The target was a MarR family DNA-binding transcriptional regulator from Bacillales.

Target sequence: MDSPNQHVSIGFLMNQTSRKIIHLLMHRFREYDVTPEQWSVLYQLHKEGGINQKELARRTAKDQPTTARILDLLIKKALIQKQMSENDRRAFIVSLSDKGREITEQIAPIEESTMSEVVAGLEPKHVEQIKQWLHQMNENIDAAMNRKE

Starting binder sequence: SRKAKYADFLRAQFKKHAGLDVLDKDIAWLVDLVLRDADSPKEAFRYAFDLVNEYSGLANNPEFVEDVARSFARAAYGTDTDEQVRELIEALQ

Predicted complex (target, then binder):
Amino acid sequence: MDSPNQHVSIGFLMNQTSRKIIHLLMHRFREYDVTPEQWSVLYQLHKEGGINQKELARRTAKDQPTTARILDLLIKKALIQKQMSENDRRAFIVSLSDKGREITEQIAPIEESTMSEVVAGLEPKHVEQIKQWLHQMNENIDAAMNRKE
Amino acid sequence: SRKAKYADFLRAQFKKHAGLDVLDKDIAWLVDLVLRDADSPKEAFRYAFDLVNEYSGLANNPEFVEDVARSFARAAYGTDTDEQVRELIEALQ
């Protein structure tokens, strides 16, 4: 034991917090019939307009089969549309429908206010510091996964 | 009922794989979504699997995939034959 601050691992806390955030978002999104995994896709499409399906998977941190299943459901719900890329016939460009844009615009402020509640009591500079630390940890993980030895 | 069986399935998966006691209202809403949006048990499984996996992140773990599929088969079919489980897992591809 190097210090008393090592009782609870950072990994455990990060997982617990992530699951609690997803649960809270699920609870808040209920009246819009959108689940958190669907929202993660809709949010990216709201930010970017049309986007390559492979890039969408990367930006949502989901594997391509999972992304494809979510897109199929969102197409069935008429929230998105999909068309073949001119530059790569095996790539699809995905974008919001008018209905998808309308719903996304209703949910976005709810997510924003929910995340403000999650960080309530933290100073803005500390929220920014947490983001910087998480980015550094992601870089460290990427480096570890790419080490060949 | 089918709603009750899917509710029991989802509640158990969230508890087992995410450590969450999801509110009854939210479970009922998720079941209604799955039943409304899915045209077949295979489609319902795909939707339910992605809901659970959003919390677990274990989609690449064969034991997790098989456990969720087998539990779903019992809820949807009343049985969990190896053929049923295999067909559900194939629906994720």

All structures and outcomes described here were computed, and none was confirmed by experiment.

The first candidate combined D26L and W29E in helix 2 of the starting binder, the initial template, and gave a large predicted loss. In the template, D26 hydrogen-bonded to target H27 and formed a salt bridge with target R30. Binder W29 lay against target M26, R30, D33, V34 and T35, with hydrogen bonds to D33 and the R30 backbone. The candidate could not be placed reliably on the target. Leucine lacks the carboxylate and glutamate the broad ring that made those contacts, so either edit could have been responsible.

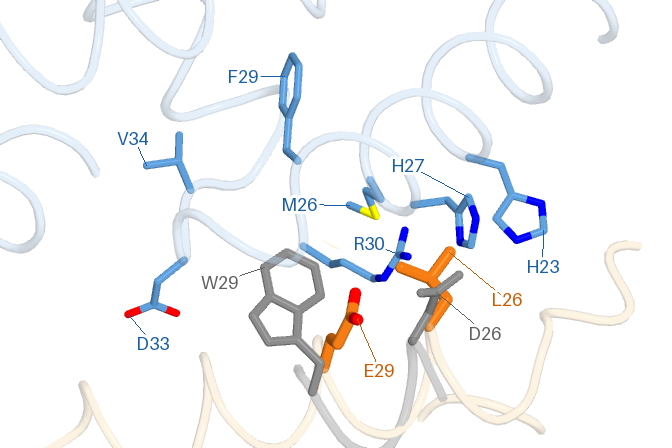
D26L and W29E near target M26, H27, R30 and D33, with old side chains in gray, new ones in orange and target residues in blue. These views use one predicted model apiece and draw its polar contacts as dashes; a bond that most other predictions lack is treated as absent in the text.

R46W, in helix 3, left predicted affinity about the same. The arginine had rested against target R69 and formed a salt bridge with target D72, whereas tryptophan kept only the R69 contact. The bridge was apparently dispensable, or the ring made up for it.

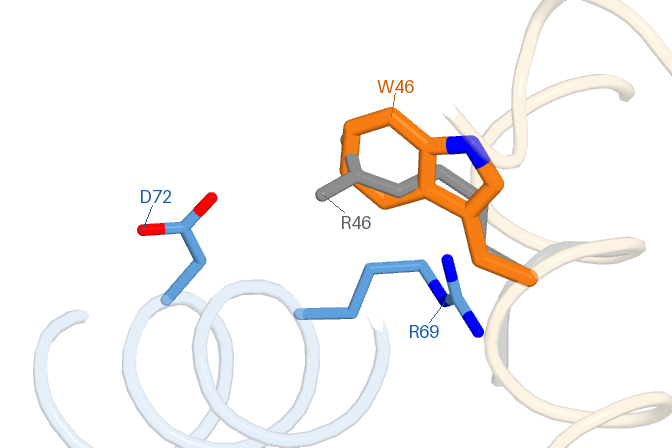
R46W beside target R69 and D72.

With D26W, predicted affinity was much lower. No dependable binding arrangement emerged, and this time the effect belonged to position 26 alone. A small acidic side chain probably suited target H27 and R30 because it could accept a hydrogen bond and pair with a positive charge, roles that a bulky, neutral indole fills poorly.

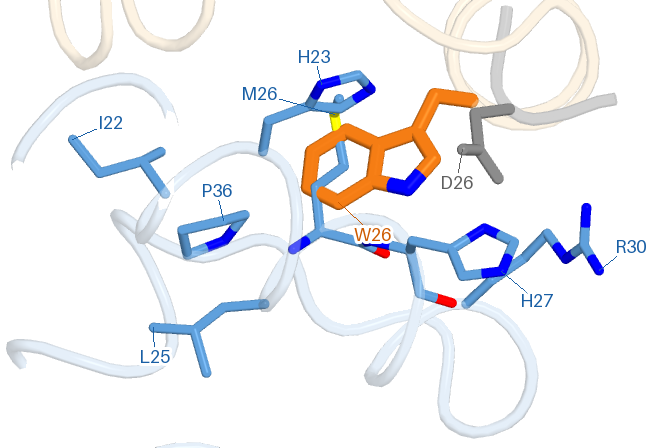
D26W laid onto the template's pose, near target H23, M26, H27 and R30.

Shortening an acidic side chain in helix 3 through E43D made no appreciable difference. Glutamate had formed a salt bridge with target K76, while aspartate made no lasting target contact, and binder W29 also lost touch with target M26. The bridge thus seemed to contribute little.

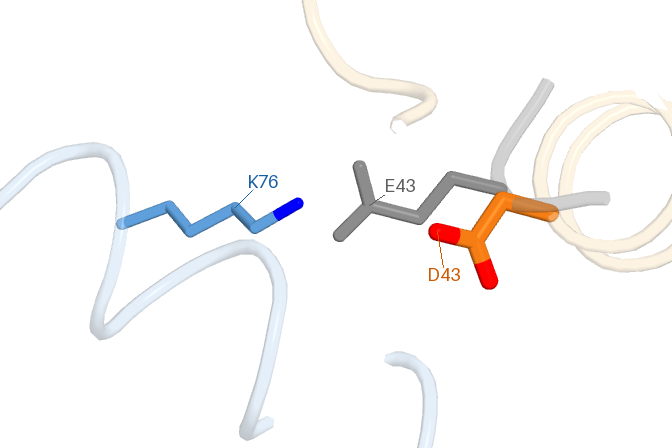
E43D beside target K76.

The helix 5 edit L92K was neutral. Leucine had leaned on target R69 and shared a backbone hydrogen bond with it, whereas lysine only grazed it. Binder Y47 gained contact with R69, but binder W29, L33 and D39 lost their respective contacts with target M26, D33 and K76. The contacts did not explain why these losses were tolerated.

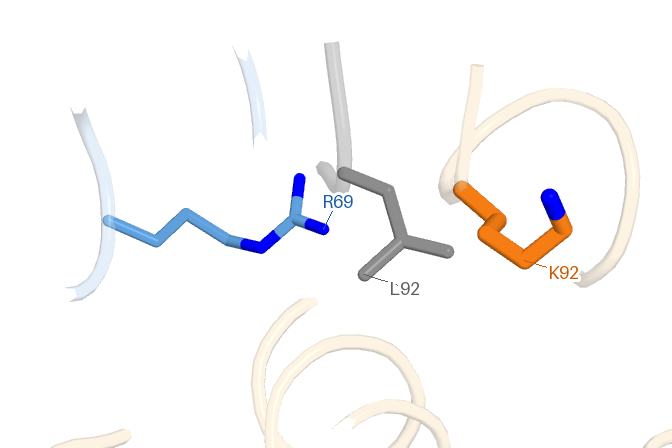
L92K beside target R69.

Arginine at the same position, L92R, also left predicted affinity essentially unchanged. It kept the backbone hydrogen bond to target R69 but brought a like charge close to that residue, and the same contacts lapsed elsewhere. Taken together, the two basic variants suggested that position 92 did not need a hydrophobic side chain.

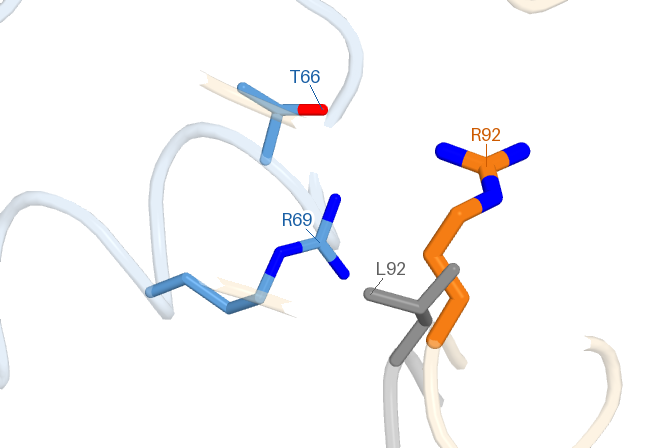
L92R near target T66 and R69.

Pairing K25N with D26A in helix 2 produced a large predicted loss. Binder K25 had lain against target R30 despite their like charges, so a neutral residue might have eased repulsion, but alanine removed the carboxylate that engaged target H27 and R30. The modelled placement was too uncertain to give new contacts. Although the edits were not separated, the result agreed with the other candidates lacking D26.

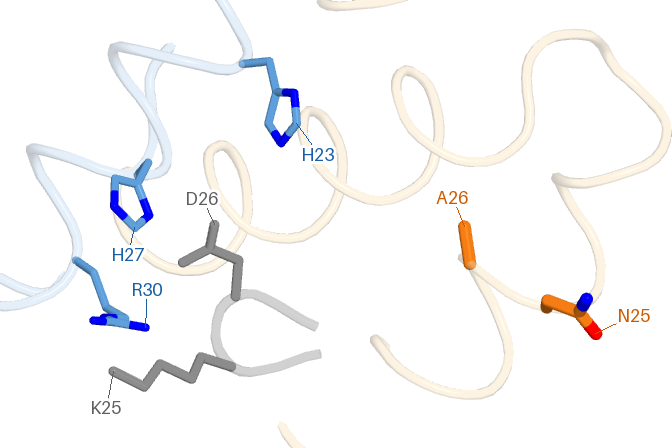
K25N and D26A laid onto the template's pose, near target H23, H27 and R30.

Y47N and D50A, made together in helix 3, brought neither a predicted gain nor a loss. Asparagine gave up the tyrosine's contact with target L73, and alanine replaced a salt bridge to target R69 with faint contact to E37 and R69. Several contacts elsewhere disappeared, while binder E54 gained a hydrogen bond to the backbone of target E37, which may have compensated.

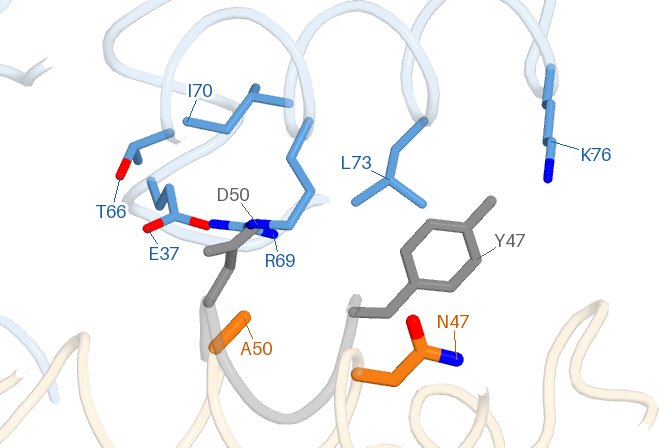
Y47N and D50A near target E37, R69, L73 and K76.

Predicted affinity held level with A18Q in helix 1. Glutamine retained the backbone hydrogen bond to target R19 and also settled against that residue. New hydrogen bonds from binder Y47 and E54 came with lost contacts from binder L33, D39 and L51, so the changes may have cancelled out.

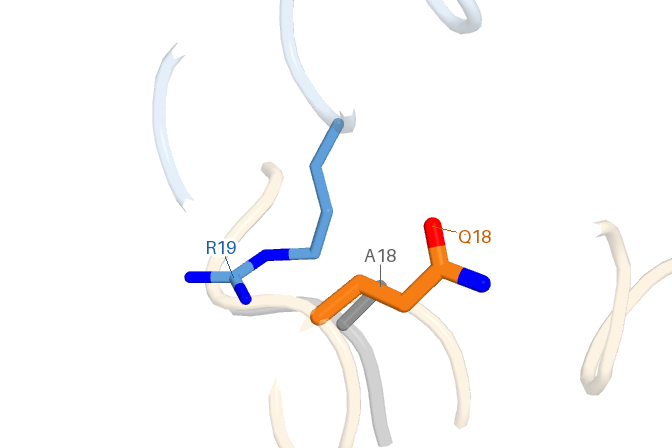
A18Q beside target R19.

W29S lowered predicted affinity. Serine is far too small to cover the target surface from M26 to T35 that the tryptophan had occupied, and the candidate had no well-defined position on the target. This single edit implicated the large ring in anchoring helix 2, consistent with the earlier candidate containing W29E.

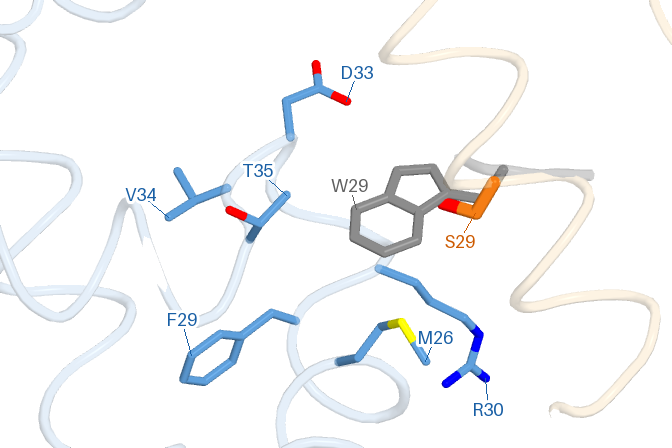
W29S near target M26, R30, D33, V34 and T35.

D37Y, in helix 2, gave a large predicted gain. Aspartate had touched target L73 and made a backbone hydrogen bond to target K76. Tyrosine kept both and also lay against K76 and K77, while binder Y47 gained a hydrogen bond to K76 and binder R36 no longer sat near the like charge of K77. Lysines have long hydrocarbon stems, so this basic patch, together with L73, probably offered a good surface for an aromatic ring. The candidate became the template.

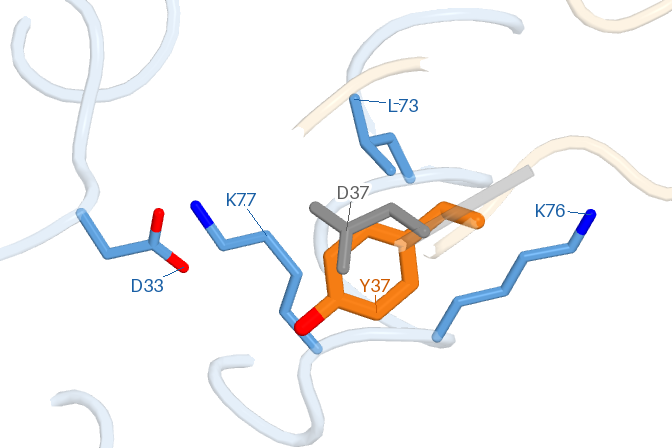
D37Y near target L73, K76 and K77.

On this template, Y55P in helix 3 raised predicted affinity. Tyrosine had contacted target I22, H23 and M26 and made a backbone hydrogen bond to target R19, whereas proline touched only I22. However, binder F14 now reached target M26, and binder E54 exchanged its salt bridge to target K62 for contact with P36 and a hydrogen bond to the E37 backbone. The compact, rigid proline may have let its neighbours seat more closely. The edit was carried forward with D37Y.

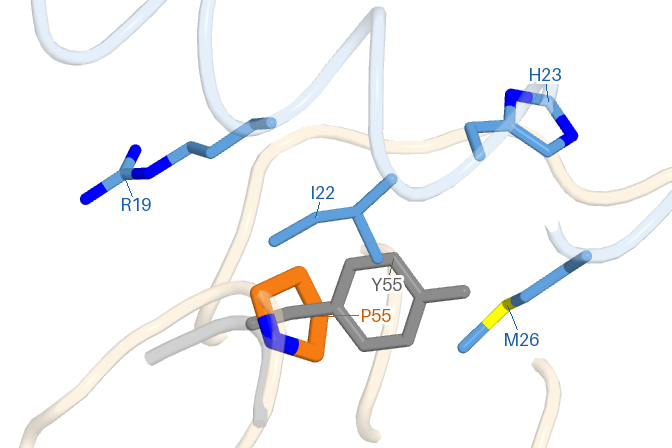
Y55P near target R19, I22, H23 and M26.

The adjacent edit E54D resulted in a predicted loss. Glutamate had fitted against target I22, P36 and E37 and hydrogen-bonded to the E37 backbone, while aspartate merely brushed target R19. Since the charge was unchanged, the reach supplied by the extra methylene group was the likely requirement.

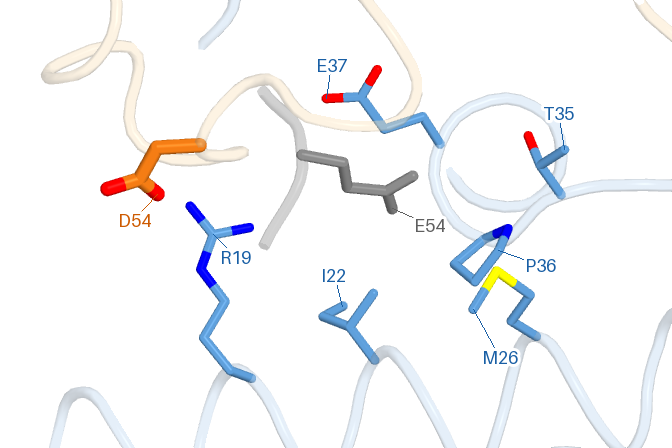
E54D near target R19, I22, P36 and E37.

E43D, repeated on the template bearing Y37 and P55, had no clear effect on predicted affinity. Here aspartate preserved the salt bridge to target K76. The edit was therefore neutral whether or not the bridge survived, and the template kept E43.

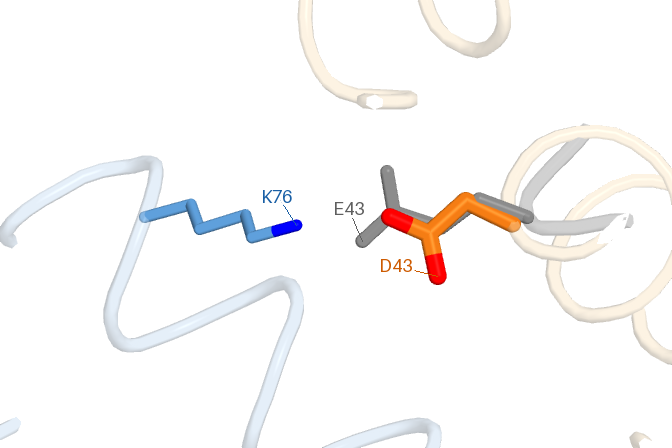
E43D beside target K76.

Predicted affinity was lower with Y47F. Phenylalanine still lay against target L73 but lacked the hydroxyl needed for the hydrogen bond to target K76, which probably accounted for the loss. The earlier tolerance of Y47N, alongside D50A, fitted this reading, because the starting design had no such bond to lose.

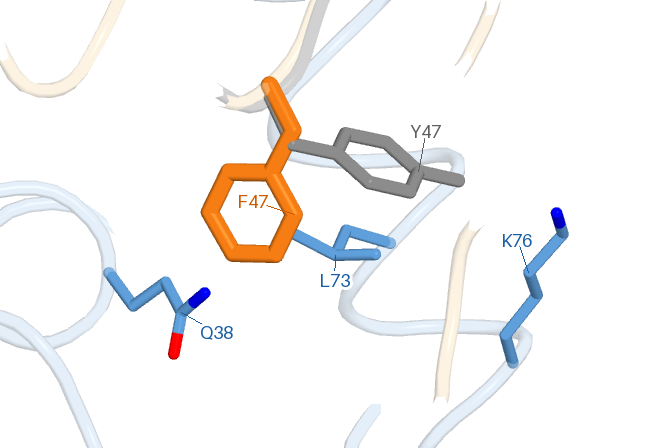
Y47F near target Q38, L73 and K76.

Combining F14Y in helix 1 with L33M in helix 2 yielded a predicted gain. Tyrosine maintained the phenylalanine's contact with target M26. Leucine had only skimmed target D33, T35, L73 and K77, whereas the longer, more flexible methionine nestled against T35 and K77. Binder A18 also regained its backbone hydrogen bond to target R19. Better filling at position 33 was a plausible cause, but neither edit was tested alone. Both were retained.

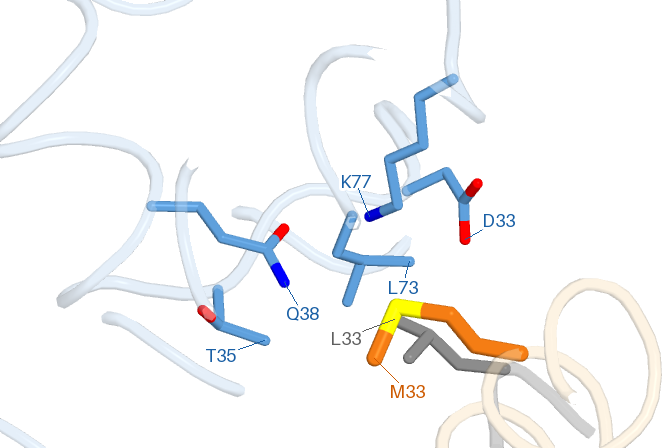
L33M near target D33, T35, L73 and K77.

The best design overall carried F14Y, L33M, D37Y and Y55P. Its interface was modelled with confidence, and its predicted affinity was much higher than that of the start.

Final binder sequence: SRKAKYADFLRAQYKKHAGLDVLDKDIAWLVDMVLRYADSPKEAFRYAFDLVNEPSGLANNPEFVEDVARSFARAAYGTDTDEQVRELIEALQ

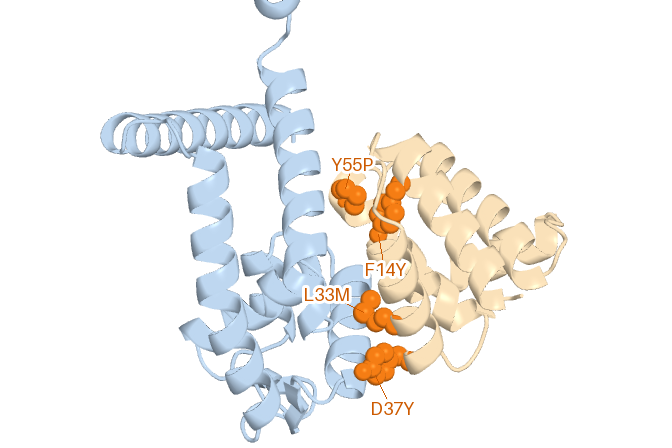
The final complex, with the target in pale blue, the binder in pale orange and side chains that differ from the start as orange spheres.

Against this target, the predictions favored a binder whose helix 2 presented a small acid at position 26 for target H27 and R30, tryptophan at 29 for the surface from M26 to T35, and tyrosine at 37 for L73, K76 and K77. In helix 3 they favored tyrosine at 47 with its hydroxyl near target K76, glutamate at 54 to reach the backbone of target E37, and proline over tyrosine at 55. Binder Y14 and M33 were favored as a pair, while positions 18, 43, 46 and 92 tolerated the substitutions tried. The predictions argued against replacing binder D26 or W29 and, once Y37 and P55 were present, against shortening E54 or removing the Y47 hydroxyl.